Designing a minibinder against a bacterial zinc ribbon protein

The starting design is a 72-residue, three-helix minibinder set against a bacterial C4-type zinc ribbon domain-containing protein. Its first helix runs along a target loop, while its second lies against the neighboring helices. All structures and effects here are computed predictions about the interface, not measurements.

Target: MSEELKTLLELQHLDYMIKDWRNTEMRSQFQKIGFKTAGEDPVEMLLKQREKLVERLNPSIHQMYQRIISRYKDWAVVPVIHDFCGGCFSKVPTELSGHTNTVNNCPNCGRFIYWD

Starting binder: MDEEIKRLLKEARELNDKLVEKAEKSGKVEEVKDLQVKAIDFQYQIYKAAARGDEEEAKRIALEWLKVLRAQ

Computed backbone of the complex, before any changes:
Amino acid sequence: MSEELKTLLELQHLDYMIKDWRNTEMRSQFQKIGFKTAGEDPVEMLLKQREKLVERLNPSIHQMYQRIISRYKDWAVVPVIHDFCGGCFSKVPTELSGHTNTVNNCPNCGRFIYWD
Amino acid sequence: MDEEIKRLLKEARELNDKLVEKAEKSGKVEEVKDLQVKAIDFQYQIYKAAARGDEEEAKRIALEWLKVLRAQ
């Protein structure tokens, strides 16, 4: 898996975490564990971490990621499952499976894809 | 939630809170910033695993968090 794709997976995880920490009910559940922080809001800390992560991305790749999450409102980076895109479930050309060290996109939906 | 997971989380909270309090008292909050981001992430992952009924995964993550805290 390429370093760019690994960074995108981290960014996607972080974006879901930020979304759930902003949700009032979800936040209440996280806070029941009760870990102390040094006065800064967890969402603000996550947003700062997001900035650091984006600095490691190629700007073109980051722009593609932002367009995908704006369009689909869910996963921008998905696995290929039995030759099908995990996001739109269209068949992915088998020839793409040999390109594991590059950033690959689903020909149908444009999501970033990886083989596990 | 399994009683063992509850015990692990209590221990992790106590260790985390001591480290944060020490950093606050010494004016070294920036030195624990990465640890605090990890704590936020561990809380998130533990809750999500427990919420889907995956107690084995919740326990694994709690043990990993303790390992990180004990290494401080």

Every mutation is in the binder. Each design is made from, and compared with, the baseline, meaning the best design so far.

How do Val20→Tyr and Ala39→Met change affinity for the target? They probably lower it sharply. Val20, in the first helix, touches the target loop at Lys36, Thr37 and Ala38, whereas tyrosine misses Thr37. Met39, in the second helix, makes no lasting contact. Either side chain may be too bulky.

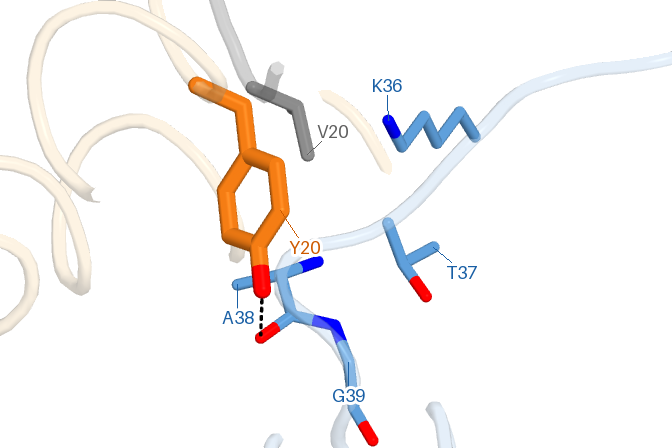
Val20→Tyr beside target Lys36, Thr37 and Ala38, with the old side chain gray, the new one orange and target residues blue. Here and below, any dashes link polar atoms that lie close in one sampled model; the text goes by what most predictions agree on, which may be fewer bonds.

Do Leu9→His and Tyr47→Met strengthen the binder's hold? No, predicted binding gets much weaker. His9 grazes target Gly34 instead of Phe35, and Met47 trades target Gln29 for Ile33. The binder shifts, and its Arg13 and Asn16 lose loop contacts, suggesting that the first helix is unseated.

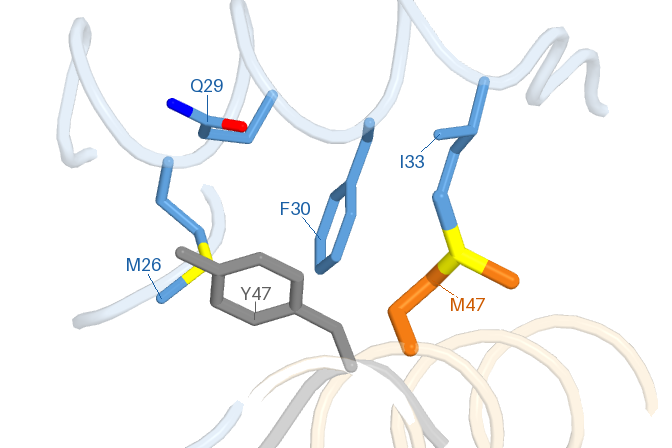
Tyr47→Met with target Gln29, Phe30 and Ile33.

What do Val37→Ile and Ile40→Tyr do to the interaction? They are expected to loosen it greatly, and no reliable placement emerges. Val37 originally meets target Gln49, while Ile40 nestles among target Trp21, Pro42, Met45 and Leu46. Tyrosine may overfill that hydrophobic site, but there is no trustworthy structure to check.

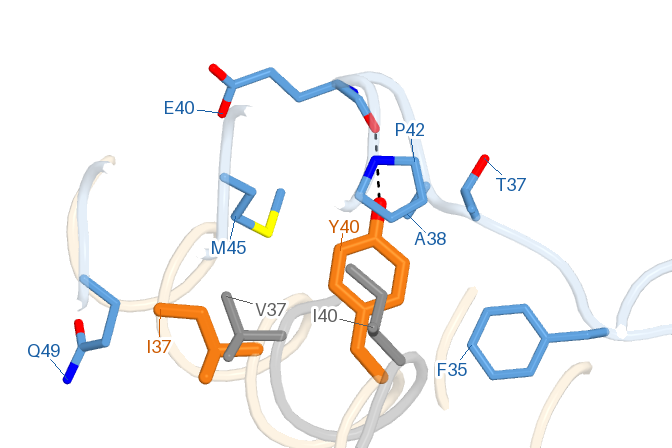
Ile40→Tyr and Val37→Ile near target Pro42, Met45 and Gln49.

How do Lys33→Ser and Tyr47→Lys affect affinity? They probably lower it. Serine gives up a salt bridge to target Glu40, though it also removes a positive charge near target Lys48. Lys47 loses the ring's packing against target Gln29 and Phe30. Either loss could be responsible.

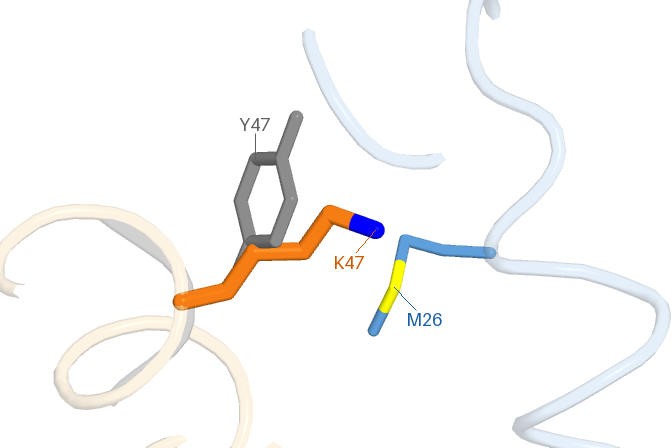
Tyr47→Lys near target Met26, with the old binder laid onto the new pose.

Do Arg13→Gln and Gln43→Ser strengthen the hold? Yes, modelled binding is stronger, and this becomes the baseline. Arg13 only rests against the loop, whereas glutamine's amide hydrogen-bonds to the backbone of target Ile33. Ser43 keeps its contacts with target Ile33 and Phe35, and its smaller size may let the surfaces settle closer. Binder Ile40 and Trp65 also gain contacts.

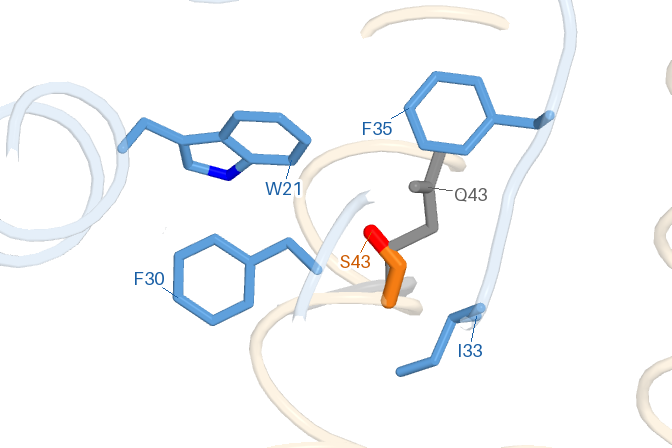
Gln43→Ser with target Phe30, Ile33 and Phe35.

What do Gln45→Met and Ile61→Leu do to the interaction? They are predicted to tighten it, and both carry forward. Gln45 only brushes target His13, while the more hydrophobic methionine lies against it. Position 61, in the third helix, has no stable target contact either way, so any effect is presumably indirect. Binder Gln36 also gains a hydrogen bond to the backbone of target Ala38.

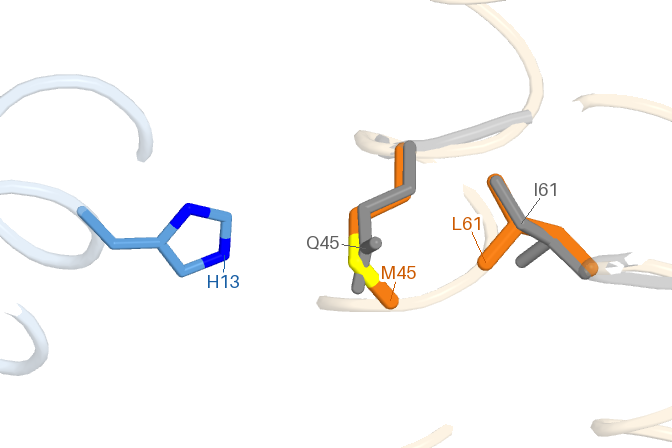
Gln45→Met and Ile61→Leu, shown with target His13.

How do Val37→Tyr and Ile46→Val change affinity? They probably reduce it. Tyr37 adds target Leu46 to its Gln49 contact, but the shorter Val46 no longer reaches target Ile33. Binder Gln36 loses its new hydrogen bond, so the added packing may come at the loop's expense.

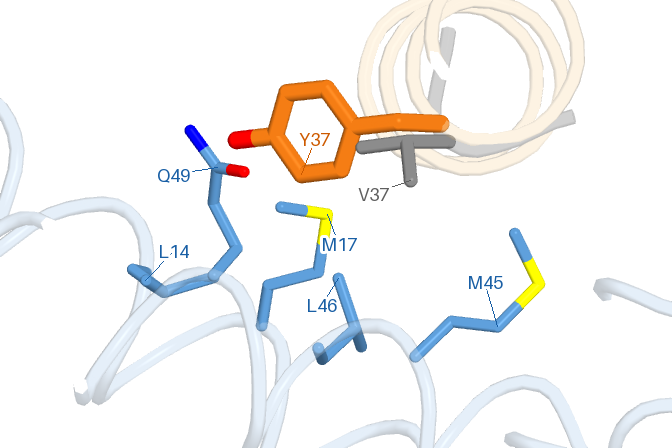
Val37→Tyr beside target Leu46 and Gln49.

Do Asn16→Phe and Asp41→Glu improve the grip? No, computed binding is far weaker. Phe16 still touches target Phe35, but its ring cannot replace asparagine's hydrogen bond to the target Lys36 backbone. The longer Glu41 keeps target Met17 but loses the hydrogen bond to His13. Both polar anchors plausibly matter.

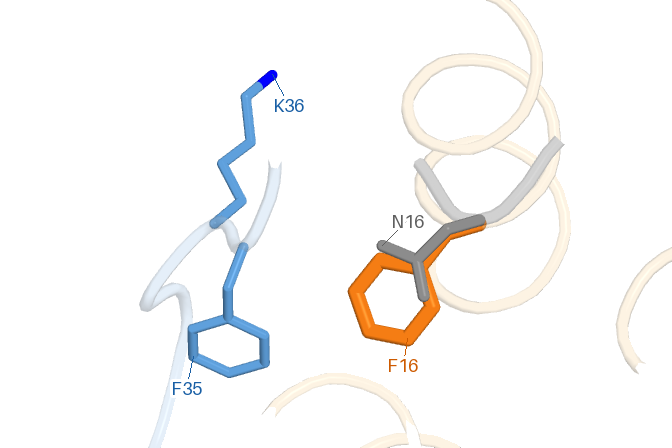
Asn16→Phe with target Phe35 and Lys36.

What do Ser43→Phe and Tyr47→Phe do to the interaction? They loosen it in the prediction. Both rings touch more of the target, with Phe43 adding Ile33 and Gly34, and Phe47 adding Met26 and Ile33. However, binder Ala12 and Asn16 lose their loop contacts. Bulk at position 43 may nudge the loop away from them.

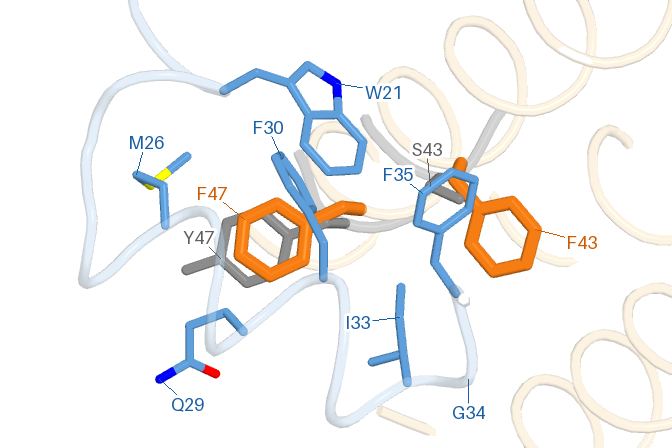
Tyr47→Phe and Ser43→Phe near target Phe30, Ile33 and Phe35.

How do Ala12→Val and Gln36→Glu affect affinity? They probably lower it a great deal. Val12 still meets target Phe35, and Glu36 keeps glutamine's packing and hydrogen bond. Binder Glu24 loses its salt bridge to target Lys36, but the contacts hardly explain so large a drop. Crowding at 12 or a partly buried charge at 36 might contribute.

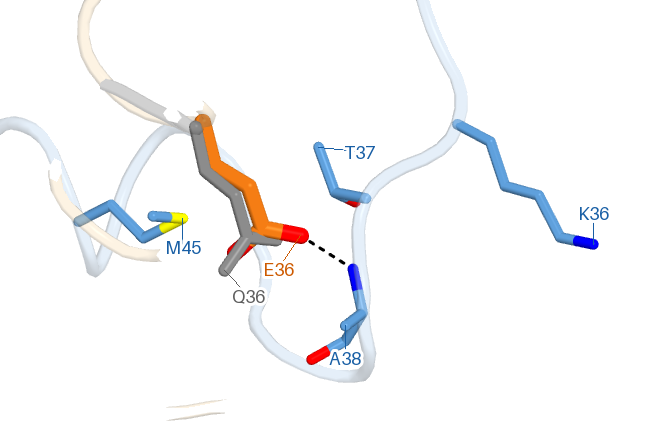
Gln36→Glu with target Thr37, Ala38 and Met45.

Do Leu9→Val and Ala12→Ile strengthen the hold? No, predicted binding falls steeply. Val9 settles against target Ile33, but Ile12 lacks alanine's contact with target Phe35, and binder Trp65 loses that ring too. Binder Asp17 and Gln36 also lose hydrogen bonds to the loop. A branched side chain at 12 may leave Phe35 too little room.

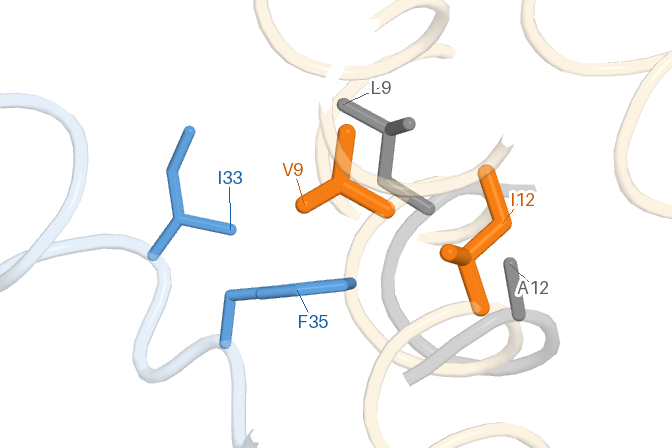
Leu9→Val and Ala12→Ile near target Ile33 and Phe35.

What do Asp17→Ile and Glu24→Asp do to the interaction? They are expected to loosen it considerably. Isoleucine still touches target Lys36, but its side chain cannot hydrogen-bond to that residue's backbone. Asp24 keeps the negative charge yet seems too short, losing both the Lys36 salt bridge and contact with target Ala38.

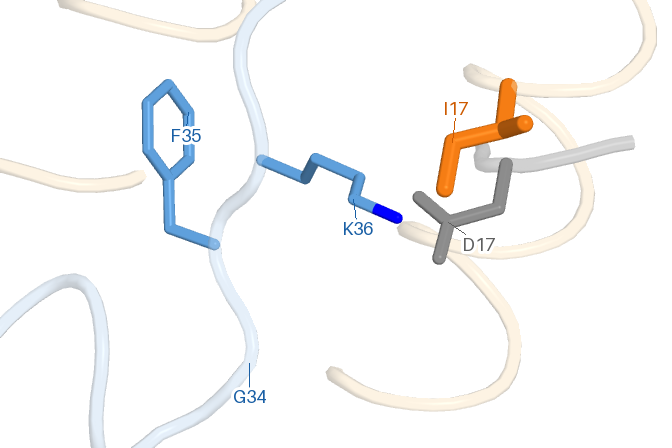
Asp17→Ile beside target Phe35 and Lys36.

How do Tyr44→Phe and Lys48→Glu change affinity? They probably lower it drastically, and the binder can no longer be placed with confidence. In the baseline, Tyr44 hydrogen-bonds to target Asp20 and binder Lys48 forms a salt bridge with it. Removing the hydroxyl and reversing the charge likely replaces that attraction with repulsion.

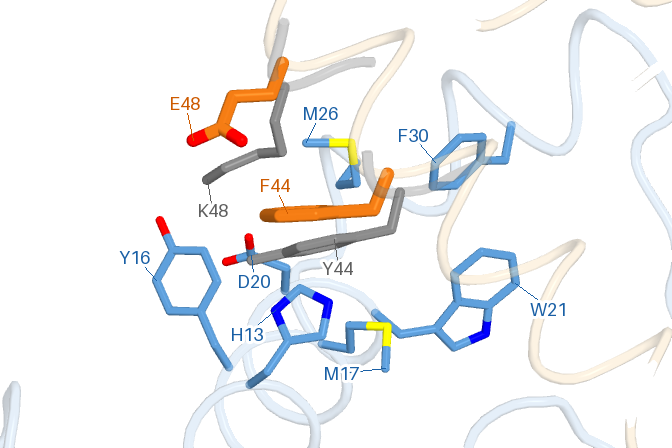
Tyr44→Phe and Lys48→Glu around target Asp20, Met17 and Phe30.

Do Leu9→Asp and Gln13→Glu improve the grip? No, modelled binding is much weaker. Asp9 loses leucine's light touch on target Ile33 and Phe35. Glu13 keeps only target Gly34 and, lacking the amide donor, loses the hydrogen bond to Ile33. Negative charges seem poorly suited to this hydrophobic stretch.

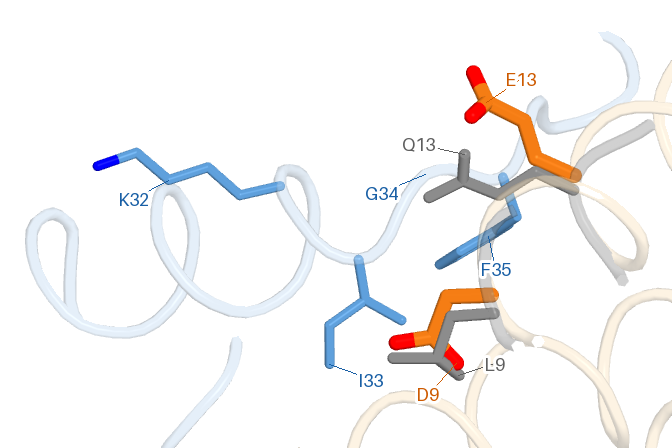
Gln13→Glu and Leu9→Asp near target Ile33, Gly34 and Phe35.

What do Asp17→His and Glu24→Gln do to the interaction? They are predicted to loosen it markedly. His17 merely skims target Lys36, and Gln24 skims Ala38. Their hydrogen bond and salt bridge disappear, as does the hydrogen bond from binder Asn16. Removing two acids probably makes this surface less welcoming to the target's lysine.

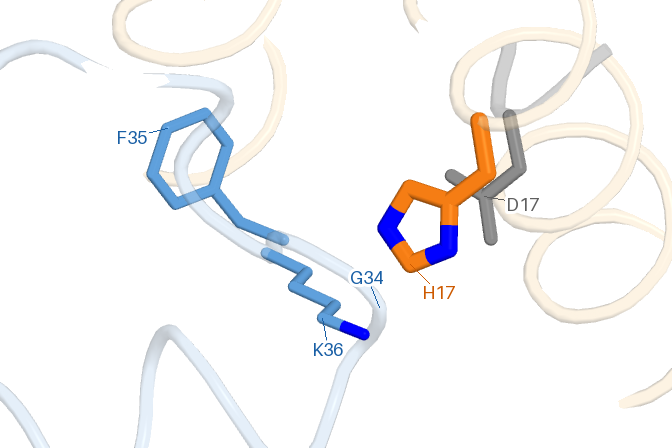
Asp17→His with target Phe35 and Lys36.

How do Leu9→Ile and Val20→Ile affect affinity? They probably raise it, and both are kept. Ile9 packs against target Phe35, which leucine only grazes. Ile20 keeps target Lys36 but gives up Ala38. Binder Phe42 gains Phe35 and Ser43 gains target Phe30, although Asp17 loses its contacts. Better hydrophobic packing may outweigh that loss.

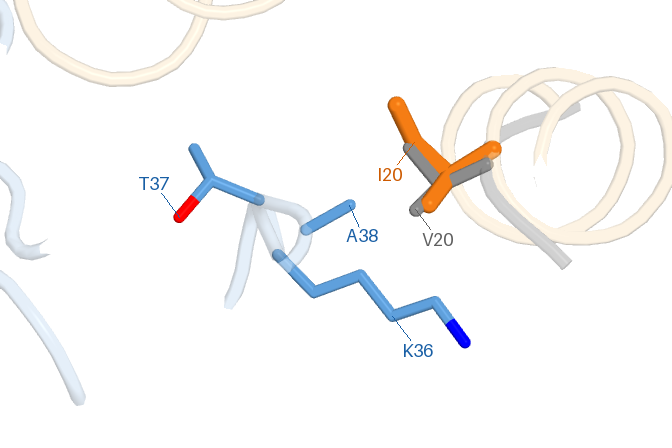
Val20→Ile beside target Lys36, Thr37 and Ala38.

This design is the best overall, with a confidently modelled interface and far better predicted binding than the start. It carries Leu9→Ile, Arg13→Gln, Val20→Ile, Gln43→Ser, Gln45→Met and Ile61→Leu.

Final binder: MDEEIKRLIKEAQELNDKLIEKAEKSGKVEEVKDLQVKAIDFSYMIYKAAARGDEEEAKRLALEWLKVLRAQ

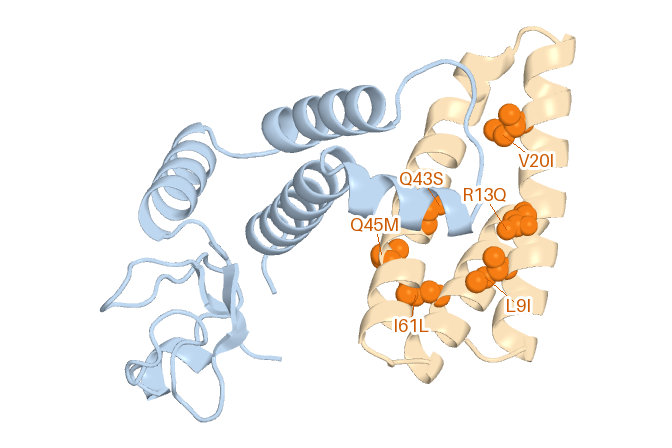
The whole final complex, with the target pale blue, the binder pale orange and side chains that differ from the start as orange spheres.

Because the mutations come in pairs, each position's preference is an inference. Around target Phe35, the predictions favor a hydrophobic cradle of binder Ile9, Phe42, Ile46 and Trp65, with small residues at 12 and 43. Along the loop, they favor neutral amides at binder positions 13, 16 and 36 to hydrogen-bond with its backbone. Near target Lys36, they favor a medium aliphatic residue at 20 and keeping the acids at 17, 21 and 24.

On the binder's second helix, the predictions favor Ile40 in the hydrophobic site, Asp41 and Met45 against target His13, and Tyr44 and Lys48 paired with target Asp20. They also favor keeping Val37, Tyr47 against target Phe30, and Lys33 opposite target Glu40. They disfavor added bulk in snug sites, new negative charges beside hydrophobic patches or target Asp20, and extra packing that costs hydrogen bonds to the loop without a better overall fit.